Mutating a minibinder against a maleylpyruvate isomerase domain protein

The starting design is a 63-residue minibinder with three helices and an N-terminal loop. It sits against a mostly helical face of its target, a mycothiol-dependent maleylpyruvate isomerase metal-binding domain-containing protein from Planctomycetota. All structures and binding effects here are computed, not measured, and may be mistaken.

Target sequence: MNVRDALLQRFNERVMRMRAALDRFDDPAAERERVGPKWNVRDLVGHFVFWDTEAAERMPEIAGGRKPPDYDFDRVNDEVFRKYRRMSYVMLVPQLRAAEEKLAAAIRAVPAELLIDSPVRTWVDEAAIEHYDRHWPGLKAAVDRLPAS

Starting design: MSYILLFQTKADVARIKKLYKEVTGEEVSDEGVYFAKKELMEIFDALGIDFWEAVDRIELEDE

Structure prediction before any mutation:
Amino acid sequence: MNVRDALLQRFNERVMRMRAALDRFDDPAAERERVGPKWNVRDLVGHFVFWDTEAAERMPEIAGGRKPPDYDFDRVNDEVFRKYRRMSYVMLVPQLRAAEEKLAAAIRAVPAELLIDSPVRTWVDEAAIEHYDRHWPGLKAAVDRLPAS
Amino acid sequence: MSYILLFQTKADVARIKKLYKEVTGEEVSDEGVYFAKKELMEIFDALGIDFWEAVDRIELEDE
């Protein structure tokens, strides 16, 4: 298995883990259950809609040698939170599915040799792997608070 | 060289630095946080402890 296929497998595992968790929620539950001090489950979905899309769009630029944007993550996250908080969970989940597919396609489009000790490799590691792991404990805790099915 | 720290808030950076000191006894600058994070992730994986759960439990002065 080449490095790109291995990365895609690791990303797909995180996508499937998140999908299984999100399938446990309807609109009322996603608005009620928190994943952290500020965000509920719906807010987390909006957060991933934005960042998966952004990560996918920057991927070919970074693969081509452009430096990643110098984000203020606290400021951008707050702006994203304010924007997406006004949208329903039911409307956001399909957008997340589309963003996940876009990111997978962006990774697939990178030649595998460019994914060895490179800026685009770090971009994939951070955006598609680490970012999902970062938010998993809060989402898992929210799932664990739901009634047993 | 691909050692950029992405997708981490200032609070996450501060917690990672504090966690690194608690685990290793070593201070780390902002420039070293990426590698400190990777080292801690390996340590916590070997211990069967979720790294981000450990980070979330770190208390900051202004938290």
């Amino acid at each position: 298995m080449n490095v790109r296929d291995a990365l895609l497998q690791r990303f797909n595992e995180r996508v499937m883990r998140m999908r299984a968790a999100l399938d446990r929620f309807d609109d009322p539950a996603a608005e009620r259950e928190r994943v952290g001090p500020k965000w509920n489950v719906r807010d987390l979905v909006g957060h991933f809609v934005f960042w998966d899309t952004e990560a996918a769009e920057r991927m070919p630029e970074i693969a081509g040698g452009r430096k990643p944007p110098d984000y203020d993550f606290d400021r951008v996250n707050d702006e994203v939170f304010r924007k997406y908080r006004r949208m329903s969970y039911v409307m956001l989940v399909p957008q997340l599915r589309a963003a996940e597919e876009k990111l997978a396609a962006a990774i697939r489009a990178v030649p595998a040799e460019l994914l060895i000790d490179s800026p685009v490799r770090t971009w994939v590691d951070e955006a598609a792997i680490e970012h999902y792991d970062r938010h998993w404990p809060g989402l898992k805790a929210a799932v664990d608070r739901l009634p047993a099915s | 060289m691909s050692y950029i720290l992405l997708f981490q808030t200032k609070a996450d950076v501060a917690r990672i630095k504090k966690l690194y000191k608690e685990v290793t006894g070593e201070e780390v600058s902002d420039e070293g946080v990426y590698f400190a994070k990777k080292e801690l992730m390996e340590i916590f994986d070997a211990l069967g402890i979720d790294f981000w759960e450990a980070v979330d439990r770190i208390e900051l002065e202004d938290e």

From the binder's loop, Leu6 and Phe7 lie against the target's Phe73, Trp123 and Glu126, with Phe7 also reaching Trp51 and Ala127. The binder's Thr9 and Lys10 meet target Asp74. On the second helix, Lys37 and Lys38 form salt bridges with target Glu126, while Lys38 and Met41 contact Glu130. On the third, Trp52 rests on target Asp133, Arg134 and Pro137. The binder's Asp12 and Asp56 both pair with Arg134.

The S2L/L6H/W52R variant shows greatly reduced predicted binding compared with the starting design, and no reliable pose emerges. Ser2 has no steady target contact, but the other mutations put polar side chains where Leu6 and Trp52 provide packing. This design cannot separate their effects.

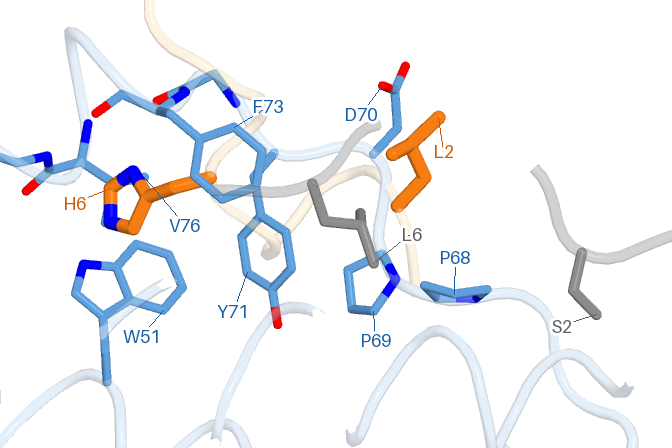
L6H and S2L overlaid on the earlier pose near target Trp51, Pro68 and Phe73, with old side chains gray, new ones orange and target residues blue. Only one of the repeated predictions is pictured each time, with dashes for its possible hydrogen bonds; the text counts only contacts that most of the models share.

For this binder, K37I is predicted to hinder binding severely, leaving its placement uncertain. Isoleucine is short, branched and uncharged, so it cannot reproduce the salt bridge from Lys37 to target Glu126. That pairing is probably important.

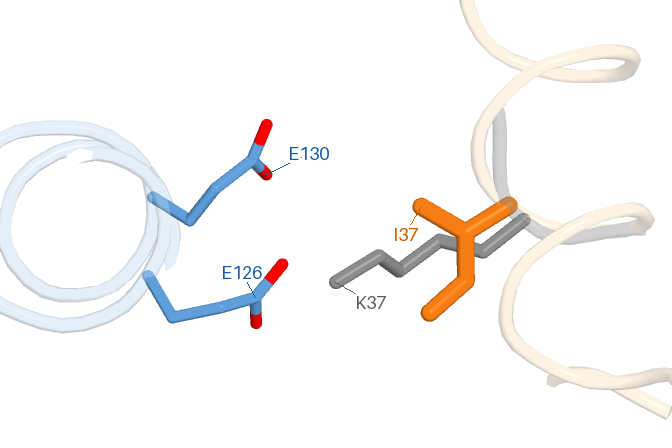
K37I overlaid on the earlier pose beside target Glu126 and Glu130.

The L6F variant is expected to associate with the target about as readily as the starting design. Phenylalanine keeps leucine's contacts with target Trp123 and Glu126 and trades Phe73 for Pro68 and Thr122. The larger ring seems to fit without adding anything, and Leu6 stays.

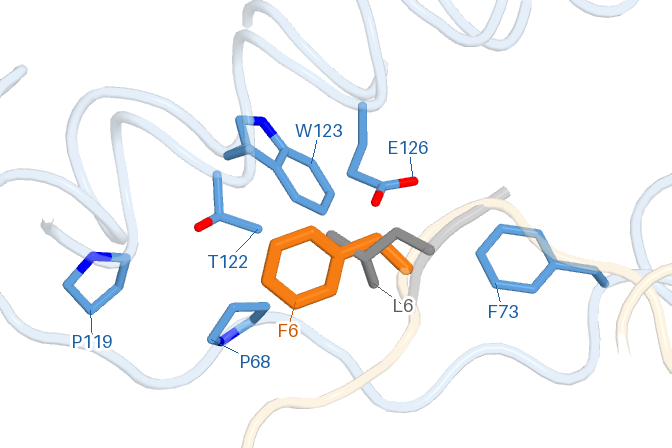
L6F among target Pro68, Phe73, Thr122, Trp123 and Glu126.

Relative to the starting design, I4Y/L6E/K37E greatly weakens the predicted association, and the binder has no dependable pose. Ile4 makes no steady contact, whereas Leu6 and Lys37 both touch target Glu126. Glutamates there would bring like charges together, a plausible but unisolated cause.

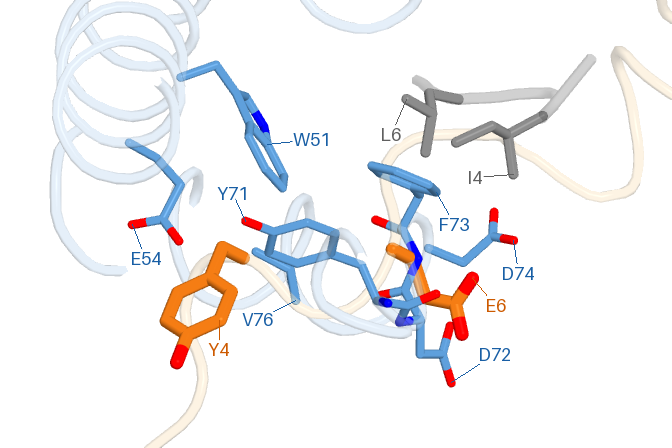
I4Y and L6E overlaid on the earlier pose near target Trp51, Glu54, Phe73 and Asp74.

The predicted outcome for D12V/K37E/D56N, against the starting design, is a loss, again without a trustworthy pose. The binder's Asp12 and Asp56 give up the charges that pair with target Arg134, and position 37 now matches the charge of Glu126. Any of these could contribute, although the contacts do not explain why the loss is smaller than with K37I alone.

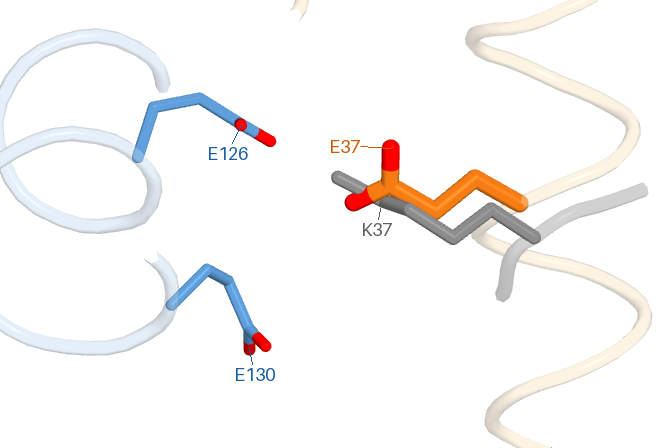
K37E with target Glu126 and Glu130.

The L6K variant shows essentially unchanged predicted binding and is not kept. Lysine leaves target Phe73 but still lies against Trp123, hydrogen bonds to the backbone of Pro69, and uses its own backbone to bond with Glu126. Elsewhere, the binder's Lys38 loses its bridge to Glu126. Leucine, phenylalanine and lysine all offer carbon surface to Trp123, which may explain this tolerance.

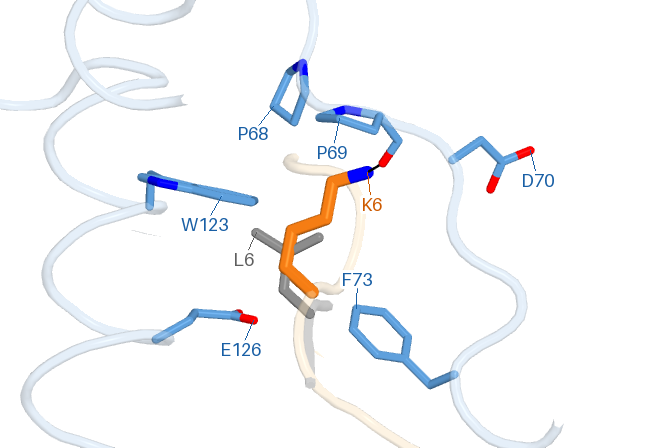
L6K near target Pro69, Phe73, Trp123 and Glu126.

For this binder, W52R alone is predicted to hinder binding severely, and no convincing pose remains. Tryptophan spreads a broad ring over target Asp133, Arg134 and Pro137. Arginine probably replaces that surface poorly and brings positive charge near Arg134. This mutation could be enough to account for the loss with S2L/L6H/W52R.

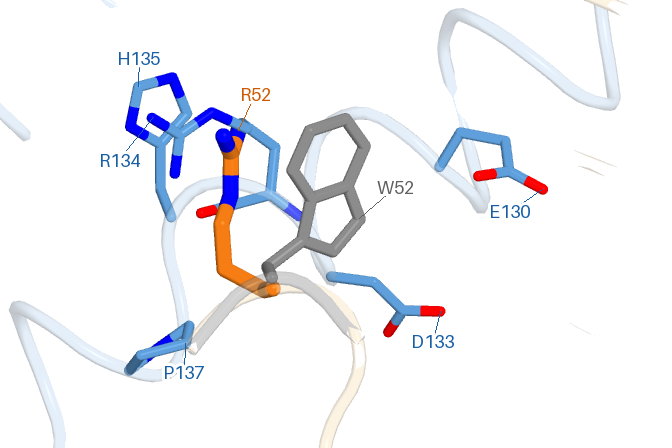
W52R overlaid on the earlier pose near target Asp133, Arg134 and Pro137.

In the model, the target accepts the E53M variant about as readily as the starting design. The binder's Glu53 leans on target Pro137, while methionine only grazes it. Neither the charge nor the close contact appears essential, and Glu53 is retained.

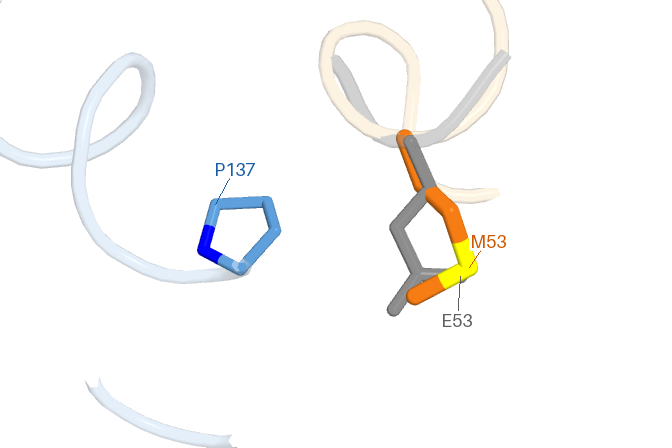
E53M beside target Pro137.

Relative to the starting design, D50R hardly alters the predicted association and is set aside. Asp50, in a binder loop, just brushes target Pro137, and arginine finds no steady partner. The binder's Thr9 and Lys10 also lose their contacts with target Asp74, which suggests that these can be spared.

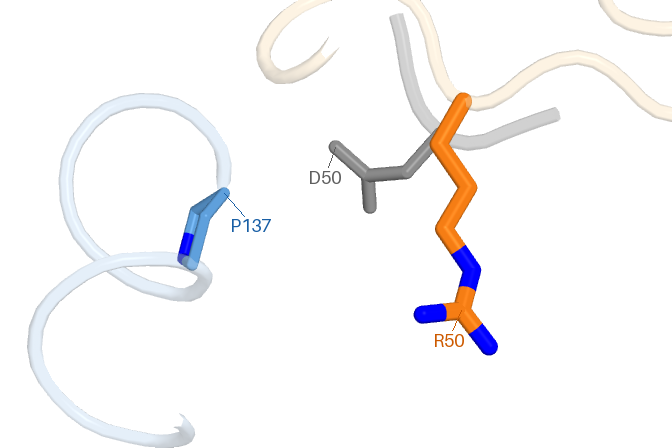
D50R near target Pro137.

The predicted outcome for M41R, against the starting design, is a gain. Met41 simply rests on target Glu130, whereas arginine forms salt bridges with Glu130 and Asp133. A long, positive side chain seems to suit this acidic patch despite the nearby target Arg14. Neighboring binder contacts shift too: Tyr34 now packs against Glu126 and Lys37 against Glu130, while Lys38 loses its salt bridges. M41R becomes the best design so far.

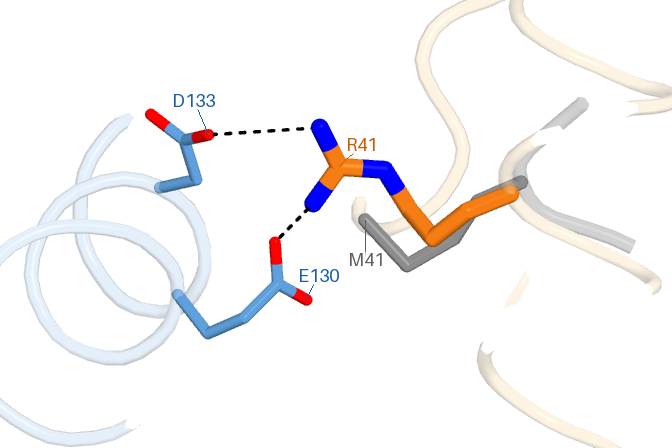
M41R with target Glu130 and Asp133.

The Q8M variant, built on M41R, shows greatly improved predicted binding. Gln8, in the binder's N-terminal loop, makes only glancing contact with target Phe73 and Glu126, and methionine merely skims Phe73. These contacts do not explain the gain, though an effect on the loop's shape is possible. Q8M/M41R is now the best design so far.

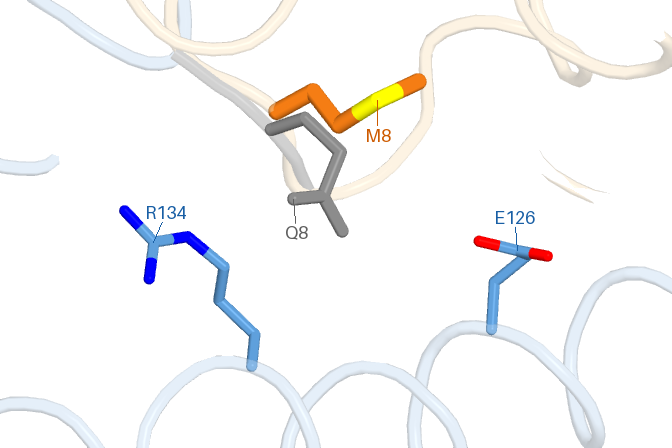
Q8M with target Glu126 and Arg134.

For this binder, F7L/K37R/R41D is predicted to hinder binding severely, with no settled pose. Leucine shrinks the side chain that sits among target Trp51, Phe73, Trp123 and His131. Arg37 keeps the charge facing Glu126 but changes its shape, and Asp41 turns attraction to Glu130 and Asp133 into likely repulsion. The share of each is unknown.

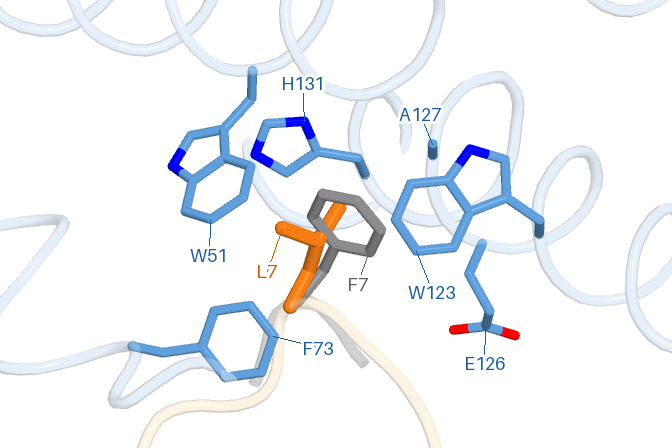
F7L among target Trp51, Phe73, Trp123, Glu126, Ala127 and His131.

The Y3F variant is expected to associate about as readily as the best design so far. Tyr3, in the binder's loop, touches target Thr122, and without the hydroxyl the ring makes no steady contact. The interaction seems to contribute little, and tyrosine stays.

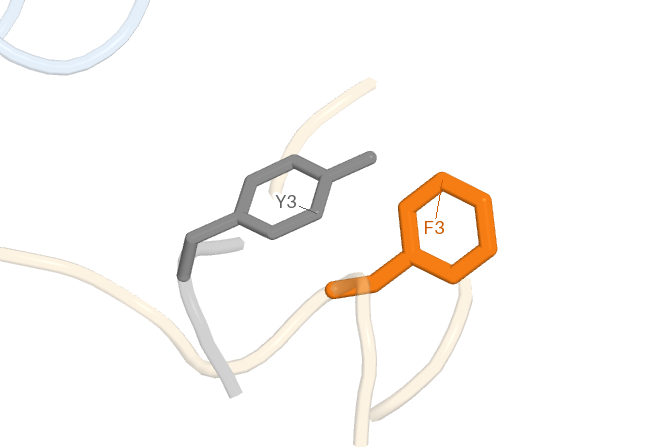
Y3F with the old binder overlaid on the new pose and no target residue close enough to draw.

Relative to the best design so far, S2E/L5E/F7Y sharply weakens the predicted association and yields no reliable pose. The binder's Ser2 has no steady partner, and Leu5 scarcely reaches target Phe73. Tyrosine adds a hydroxyl where Phe7 nestles among aromatic rings, and the glutamates add negative charge near an acidic surface. Either could be costly.

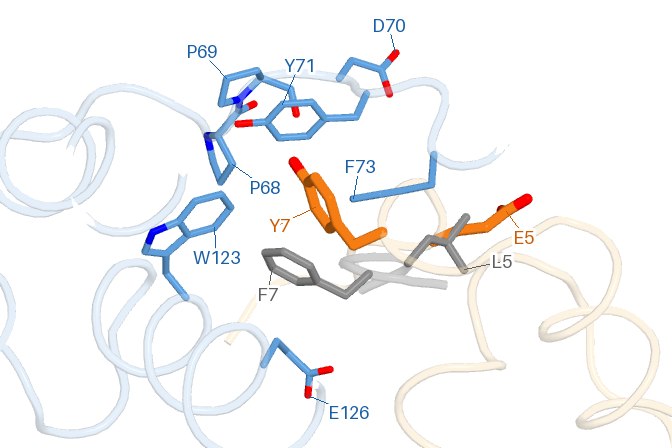
F7Y and L5E overlaid on the earlier pose near target Asp70, Phe73, Trp123 and Glu126.

The predicted outcome for T9L/D12L/R41F, against the best design so far, is a large loss, with the binder's placement unresolved. Leucine replaces Thr9 beside target Asp74. The other mutations remove the salt bridges from Asp12 to target Arg134 and from Arg41 to Glu130 and Asp133. Hydrophobic side chains probably serve these charged partners poorly, though no mutation is isolated.

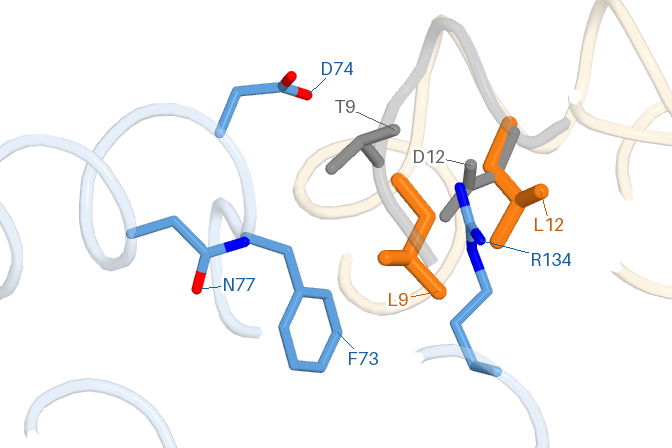
T9L and D12L overlaid on the earlier pose near target Phe73, Asp74, Asn77 and Arg134.

The L5A/K10N/D50N variant shows improved predicted binding over the best design so far. Ala5 brushes target Phe73 and Asn50 brushes Pro137, as their predecessors do. Asn10 retains the packing and backbone hydrogen bond that Lys10 makes with target Asp74. The contacts neither explain the gain nor single out a mutation, and all three are kept.

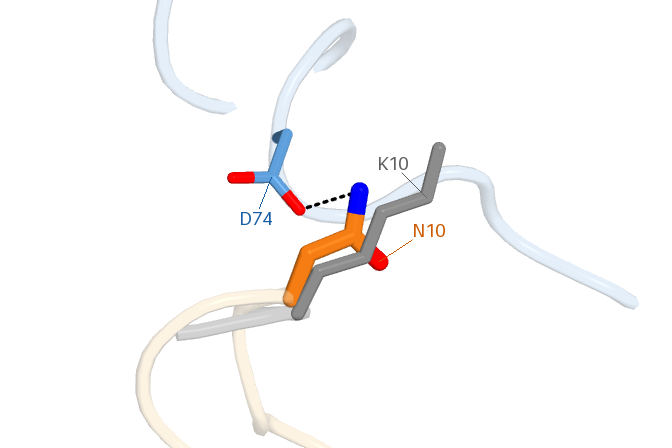
K10N beside target Asp74.

The best design overall is therefore L5A/Q8M/K10N/M41R/D50N. It has a confidently modelled interface and is predicted to bind far better than the starting design.

Final design: MSYIALFMTNADVARIKKLYKEVTGEEVSDEGVYFAKKELREIFDALGINFWEAVDRIELEDE

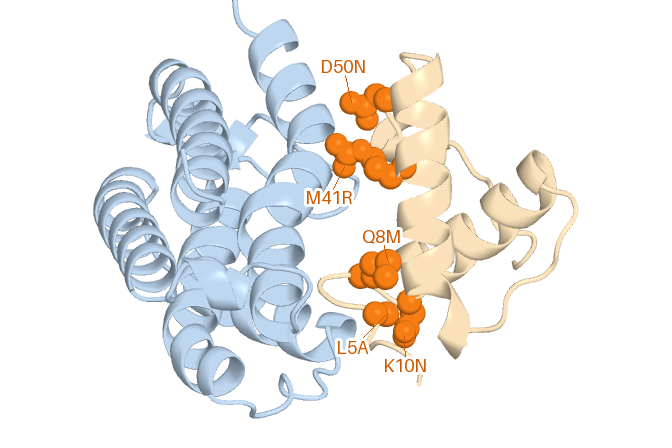
The whole final complex, with the target pale blue, the binder pale orange and side chains that differ from the start as orange spheres.

Against this target, the predictions favor positive side chains along the acidic stretch of Glu126, Glu130 and Asp133, supplied by the binder's Lys37 and Arg41. They also favor a broad aromatic ring at position 52, where tryptophan ends up covering target Glu130, Asp133 and Arg134 and hydrogen bonding to Glu130. Methionine is preferred to glutamine at position 8, for unclear reasons. The binder's Phe7 in the aromatic pocket, and Asp12 and Asp56 beside target Arg134, appear worth keeping, although they are only mutated in combination.

Position 6 accepts leucine, phenylalanine or lysine, and positions 3, 50 and 53 tolerate the substitutions tried. The predictions argue most directly against isoleucine at position 37 and arginine at position 52. Less directly, they discourage placing acids opposite the target's acids or trading salt bridges for hydrophobic side chains.